# Fitting a nanobody to a Planctomycetota RNA-binding protein

How can one binder meet backbone polar groups, aromatic rings and charges of both signs within a small patch of protein? This site on an RNA-binding protein from Planctomycetota poses that problem, since polar groups that give up water need new partners and rings need close packing. All structures and outcomes here are computed rather than measured.

Target: MAGKMKSMSEILGELVPKLRPKGSKTQQRLWEAWKDAIGREKAGYTKISAFRKGTLHVEVESPAMLQEITGMNKTRIKEAMTGKLKGVFLADIRLKLAKD

Starting nanobody: QVQLQESGGGLVQAGGSLRLSCAASGSTSSIMFTGWYRQAPGKEREFVAGIDFGGSTTYADSVKGRFTISRDNAKNTVYLQMNSLKPEDTAVYYCAVANGVLGPGVISRGKFYDYWGQGTQVTVSS

A model of the two together, with the target as the first chain:
């Protein structure tokens, strides 16, 4: 290993409820819906770190990309995702900057 | 807590083959993505191959057609079969795991991995 210590994204990943094998289909569906809602390019700078109690937790790689995604209409994103996530309740999306 | 142990590295002549293993232990049920990275002396660490929980694979252009990543869930082990090895494949190879779904850009840049292995040396002689 190159010796780098774990980042803020790793700390947040440790706080994420464990994504069990059975839950992986939901995570994949969440990812596809997220990608479609914000666009493939922007999604490529993100990690879905958790989905808990209807809240999607997303880490974003850079301040610039966080600003771009935060500037999008959050209500529209949630509606687009909800339309694709039959049987999954999505109440909120929380965005955080990852720290290397 | 997850521990990763790479194995299977060594010295091989150009054109030869090696199979690397990344054995995971500990709280492995949360692993959603496993990636292989390599770092040659004096160079930046670069993505080689990755496999997600659903079995979808991704490869760096430089290894496509020569390397194959696979997973044995019963053993919590991910393999990297490396064929047609070239001297430029010489590097320390690291495996890394993430407990969430990573975007393709972050995979390419080696970001957001939760755990990294200690690495295994691969040396390809001409």
């Amino acid at each position: 290993m190159a010796g780098k210590m774990k980042s803020m994204s790793e700390i947040l990943g440790e706080l994420v409820p464990k994504l069990r094998p059975k839950g992986s289909k939901t995570q994949q569906r969440l990812w596809e819906a997220w990608k479609d809602a914000i666009g493939r390019e922007k999604a490529g700078y993100t990690k879905i770190s958790a989905f808990r109690k209807g809240t999607l937790h997303v880490e974003v790689e850079s301040p610039a990309m966080l600003q771009e995604i935060t500037g999008m209409n959050k209500t529209r994103i949630k509606e687009a995702m909800t339309g694709k996530l039959k049987g999954v309740f999505l109440a909120d999306i929380r965005l955080k900057l990852a720290k290397d | 807590q997850v521990q990763l142990q790479e194995s299977g590295g060594g010295l091989v002549q150009a054109g030869g083959s090696l199979r690397l293993s990344c054995a995971a232990s500990g709280s492995t049920s949360s692993i959603m993505f496993t990636g292989w990275y390599r770092q040659a002396p004096g160079k930046e660490r670069e993505f080689v191959a990755g496999i997600d929980f659903g079995g979808s694979t991704t490869y760096a252009d430089s290894v496509k057609g020569r390397f194959t990543i696979s997973r044995d869930n019963a053993k919590n082990t991910v393999y990297l079969q490396m064929n047609s090895l070239k001297p430029e494949d010489t590097a320390v190879y690291y495996c890394a795991v993430a407990n969430g779904v990573l975007g393709p850009g972050v995979i390419s840049r080696g970001k957001f991995y939760d755990y990294w292995g200690q690495g295994t040396q691969v040396t390809v002689s001409s």

Numbering runs sequentially along each chain, not by an antibody scheme. Each step makes substitutions in the running best nanobody, mostly in its third binding loop, CDR3.

## Step 1: G103F and F112Y

In CDR3, G103 forms a backbone hydrogen bond with target T46, while F112 lies against target K47, E59, V60, E61 and A98. Is the G103F/F112Y variant worth synthesizing for tighter binding?

Result: No, it is predicted to bind worse. No reliable pose emerges. Either the new ring or the added hydroxyl may crowd the interface.

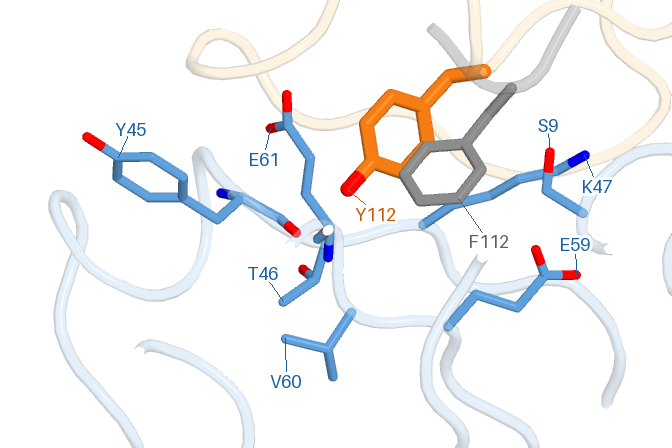
F112Y overlaid on the earlier pose near target K47, E59 and E61, with the old side chain gray, the new one orange and the target blue. Here and below, any dashes link polar atoms that lie close in one sampled model; a bond that most other predictions lack is treated as absent in the text.

## Step 2: V101I

V101 in CDR3 touches target Q27 and W31 and pairs its backbone with target I48. Should V101I be considered a downgrade?

Result: No, it is a predicted upgrade and becomes the running best. I101 keeps those contacts and also packs against target I48, so its extra carbon probably fills spare room. The pose shifts, costing the contact of binder M32 with target S24 and the salt bridge of binder K111 with target D100.

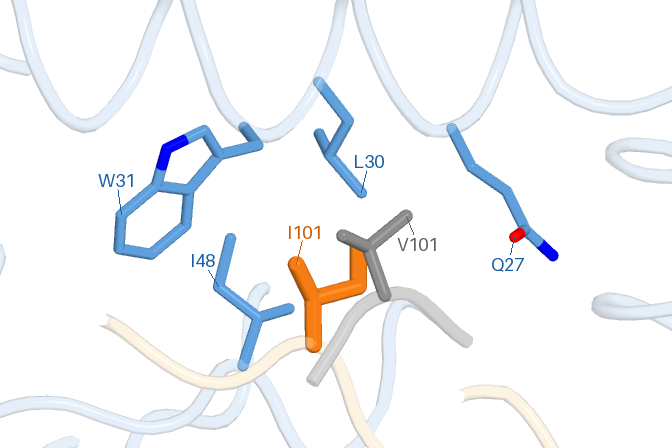
V101I among target Q27, W31 and I48.

## Step 3: L102Y, G105S and K111L

In CDR3, L102 rests on target K47, G105 hydrogen-bonds to the backbone of target G44, and K111 touches target E61. In which direction do L102Y, G105S and K111L shift affinity?

Result: Sharply downward, by prediction. With no dependable pose, contacts cannot show which substitution is responsible.

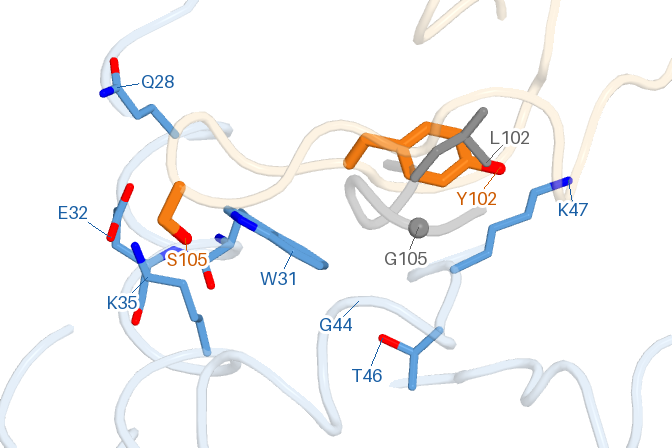
L102Y and G105S overlaid on the earlier pose near target W31, G44 and K47.

## Step 4: M32F, G54N and G103T

M32 in CDR1 grazes target Q27, G54 in CDR2 grazes target S24, and G103 pairs with the backbone of target T46. Is the effect of M32F, G54N and G103T on affinity positive, negative or null?

Result: The computed effect is positive, and all three carry forward. F32 covers target P21, S24 and Q27, while N54 only brushes target Q28. T103 trades the old bond for one to the backbone of target G44, and touches that residue and target W31. As the pose shifts, binder I101 loses its bond to target I48 but gains one to Q27, plus contact with Q28. Broader packing may explain the gain, though no single substitution can be credited.

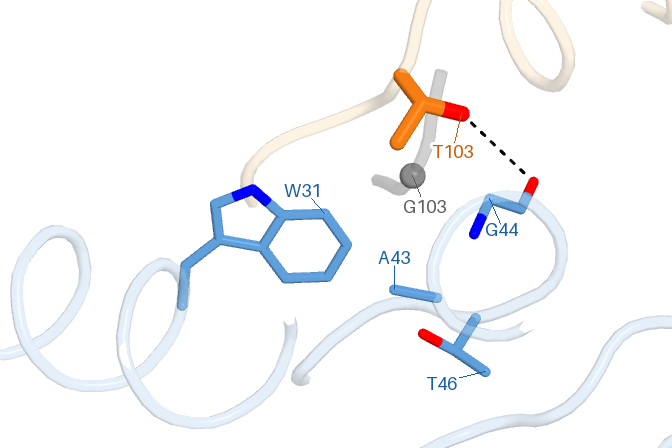
G103T beside target W31, G44 and T46.

## Step 5: S29F and L102P

S29 in CDR1 shares a backbone hydrogen bond with target K22, and L102 leans on target K47. Would S29F and L102P tighten or loosen the grip?

Result: They are predicted to loosen it greatly, leaving no trustworthy pose. Proline restricts the backbone and may distort CDR3, though the new phenylalanine could also interfere.

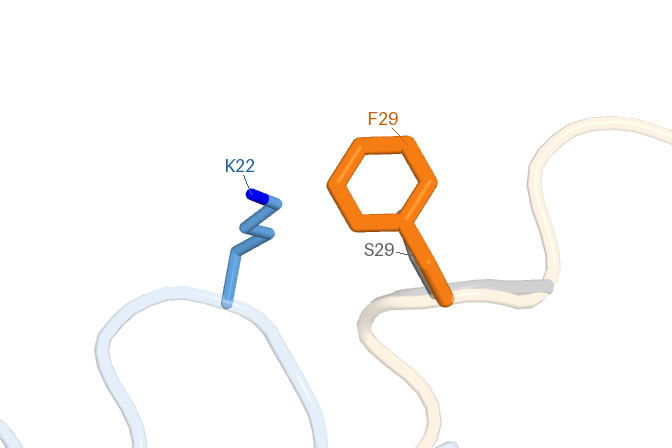
S29F overlaid on the earlier pose near target K22.

## Step 6: L102R

L102 offers a nonpolar surface to target K47. Is L102R worth making for a tighter binder?

Result: No, it is expected to bind far worse. Its placement is uncertain. Arginine plausibly spoils leucine's fit while bringing positive charge beside a lysine.

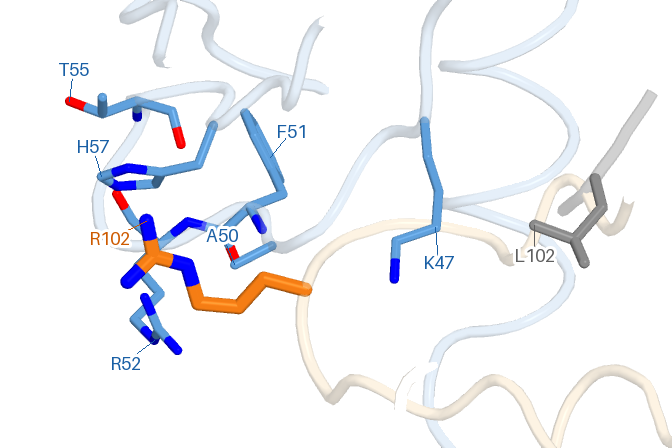
L102R overlaid on the earlier pose near target K47, R52 and H57.

## Step 7: F32M, G100Y and F112Y

F32 covers target P21, S24 and Q27, and G100 in CDR3 skims target Q27, K47 and I48. F112 nestles among target Y45 to K47, E59 to E61 and A98. Is F32M/G100Y/F112Y a downgrade from the running best?

Result: Yes, a large predicted downgrade, with no settled pose. Earlier designs accommodated M32, so suspicion falls more on the tyrosines, but neither is tested alone.

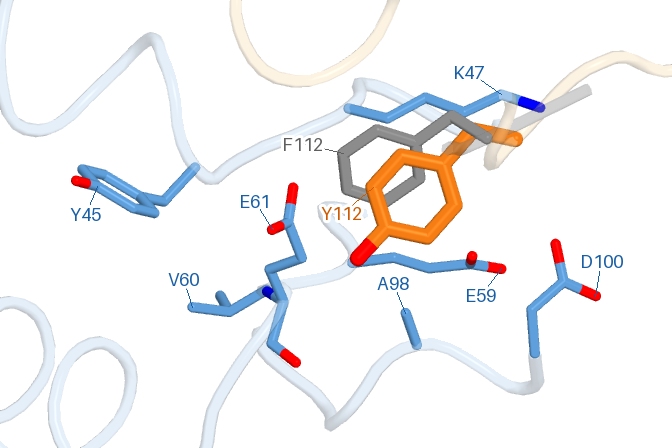
F112Y among target Y45, K47, E61 and A98.

## Step 8: L102V

L102 still lies against target K47. Predict the direction in which L102V moves affinity.

Result: Downward; modelled affinity drops steeply, and no clear pose remains. Valine is nonpolar too, but shorter and branched nearer the backbone, which suggests that leucine's reach and shape matter.

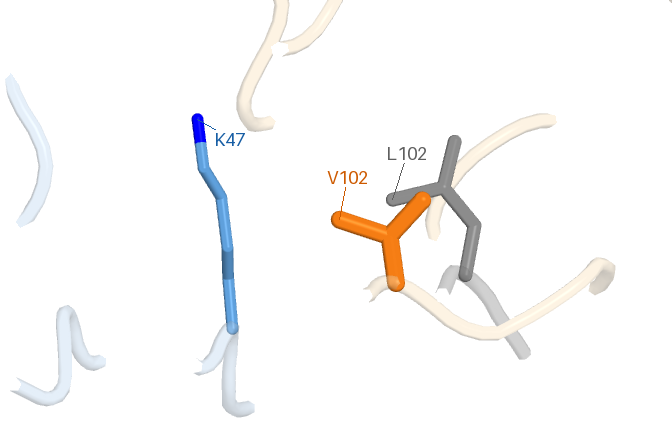
L102V beside target K47.

## Step 9: F32Y and G100A

F32 meets target P21, S24 and Q27, while G100 scarcely reaches target Q27, K47 and I48. Is the effect of F32Y and G100A positive, negative or null?

Result: About null, as computed, so the running best stays. Y32 keeps the ring's contacts and A100 packs against target K47, while binder I101 loses its hydrogen bond to target Q27. Both additions may be tolerated, or their effects may cancel.

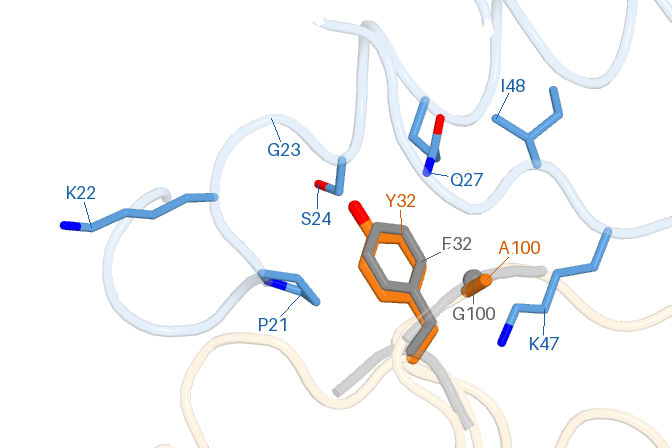
F32Y and G100A with target P21, S24, Q27 and K47.

## Step 10: I101K

I101 touches target Q28 and W31, and its backbone bonds to target Q27. Would I101K tighten or loosen the hold?

Result: It is predicted to loosen it severely. No credible pose is found. Lysine probably puts a charge where a branched hydrocarbon fits better.

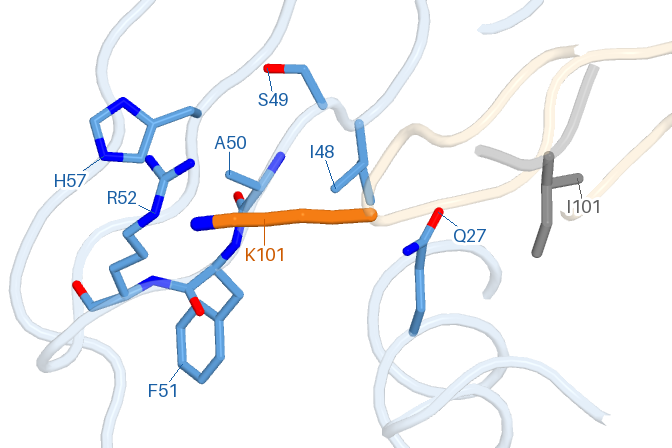
I101K overlaid on the earlier pose near target Q27, I48 and F51.

## Step 11: T103L and F112M

T103 touches target W31 and hydrogen-bonds to target G44. F112 spans target Y45 to K47, E59 to E61 and A98. If tighter binding is the goal, does T103L/F112M merit synthesis?

Result: No, predicted binding is worse. L103 keeps the packing but lacks a hydroxyl, and the hydrogen bond goes. M112 loses only target Y45. The pose shifts, and binder I101 loses its bond to target Q27. These losses may add up.

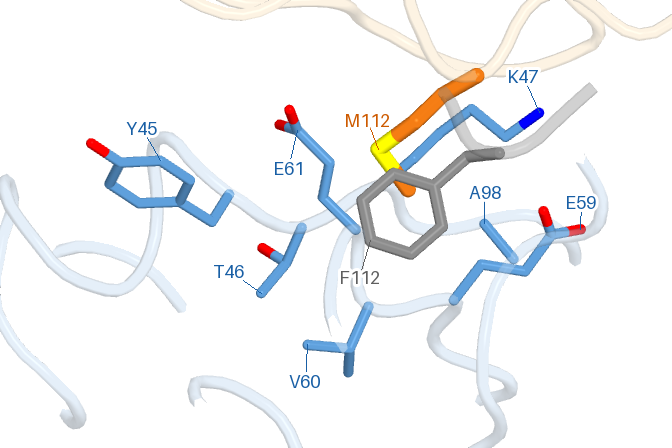
F112M among target Y45, K47, V60 and E61.

## Step 12: F53M and R109F

F53 in CDR2 lies on target P21, S24 and Q28. R109 in CDR3 forms a salt bridge with target E61, touches target Y45 and bonds to the backbone of target G44. Do F53M and R109F amount to a downgrade?

Result: Yes, a steep one is predicted, with the pose unresolved. Phenylalanine cannot form the salt bridge, which is a plausible cause, but losing the CDR2 ring may also count.

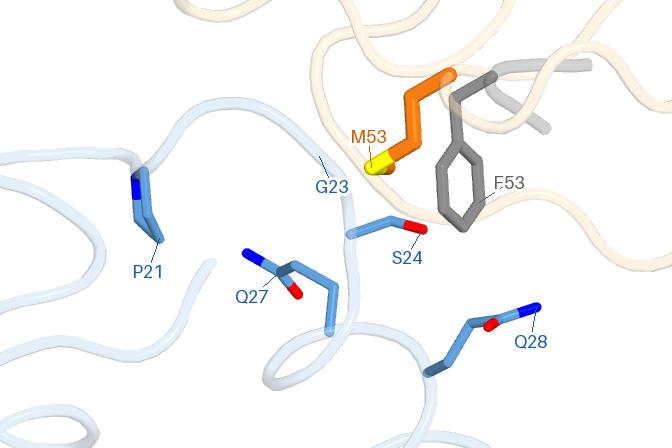
F53M near target P21, S24 and Q28.

## Step 13: G100P and I101N

G100 lightly contacts target Q27, K47 and I48. I101 bonds to target Q27 and rests against Q28 and W31. Which way do G100P and I101N move affinity?

Result: Downward; expected affinity falls a long way. There is no firm pose to inspect, but proline may strain the loop and asparagine may sacrifice nonpolar packing.

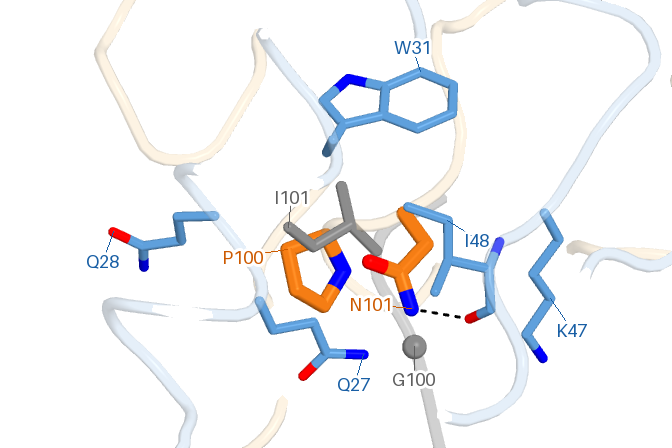
G100P and I101N near target Q27, W31 and I48.

## Step 14: F53S and F112V

F53 covers target P21, S24 and Q28, and F112 fills the patch around target K47 and V60. Is the effect of F53S and F112V positive, negative or null?

Result: Strongly negative in the prediction, without a convincing pose. Replacing both rings with small side chains probably removes too much packing surface.

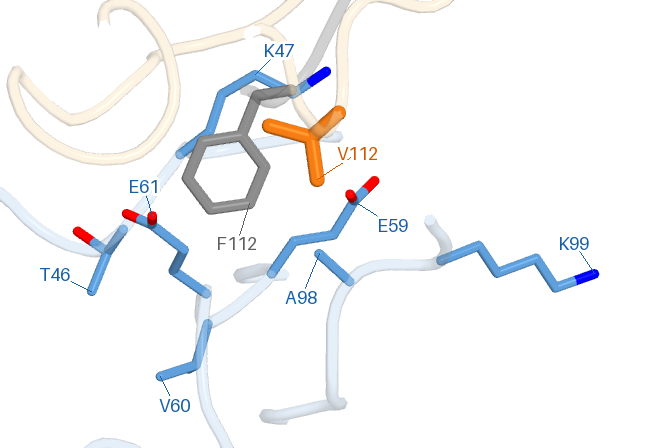
F112V overlaid on the earlier pose near target K47, V60 and A98.

## Step 15: T103G and G105N

T103 touches target W31 and bonds to target G44, while G105 now has no consistent partner. Would T103G and G105N tighten or loosen the grip?

Result: They are predicted to tighten it greatly, giving a new running best. G103 regains its backbone bond with target T46, while N105 pairs its backbone with target G44 and packs against G44 and Y45. Binder I101 recovers its bond to target I48. Binder P104 and V106 gain contact with target G44 and Y45 respectively, although binder R109 and F112 leave target Y45, and F112 also leaves target T46. The restored row of backbone bonds and the new packing probably act together; the two substitutions cannot be separated.

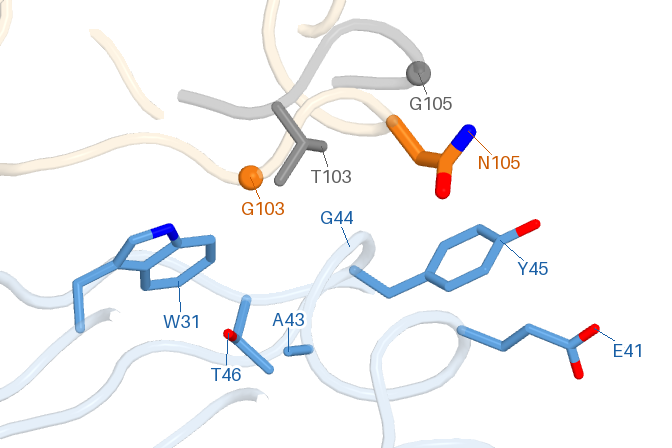
T103G and G105N along target G44, Y45 and T46.

## Step 16: L102T and V106R

L102 contacts target K47, and V106 in CDR3 sits against target Y45 and E61. Is L102T/V106R worth synthesizing for higher affinity?

Result: No, computed binding is far worse. T102 still touches target K47 and adds a hydrogen bond to the backbone of target T46, but R106 finds no stable partner. The pose shifts: binder F53 and F112 gain contacts, while CDR1 loses those with target P21, K22 and S24. The losses apparently outweigh the gains.

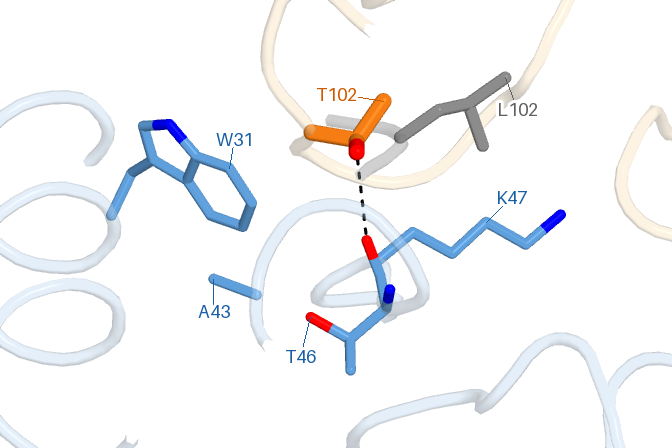
L102T beside target T46 and K47.

## What this target wants from a binder

The overall best comes from step 15. It carries M32F, G54N, V101I and G105N and is predicted to bind far better than the start, with a confidently modelled interface.

Final nanobody: QVQLQESGGGLVQAGGSLRLSCAASGSTSSIFFTGWYRQAPGKEREFVAGIDFNGSTTYADSVKGRFTISRDNAKNTVYLQMNSLKPEDTAVYYCAVANGILGPNVISRGKFYDYWGQGTQVTVSS

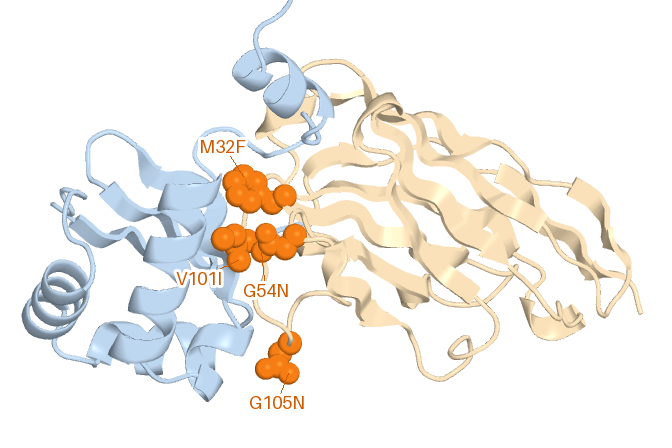
The whole final complex, with the target pale blue, the binder pale orange and side chains that differ from the start as orange spheres.

The predictions favor a CDR3 that pairs its backbone with target I48, T46 and G44 through binder positions 101, 103 and 105. Single substitutions give the clearest preferences: isoleucine at 101, against target Q27 and W31, and leucine at 102, against target K47. Glycine at 103 and asparagine at 105 are favored as a pair.

Combined substitutions and contacts suggest keeping aromatic rings at binder 32 and 53 over target P21 and S24, valine at 106 against target Y45, and phenylalanine at 112 around target K47 and V60. Binder R109 and D114 supply opposite charges to target E61 and K47, though D114 is never varied.

The predictions disfavor positive charge at binder 101 or 102 and shortening L102. With less certainty, they also argue against proline at 100 or 102, large side chains at 100 or 103, and removing the interface rings.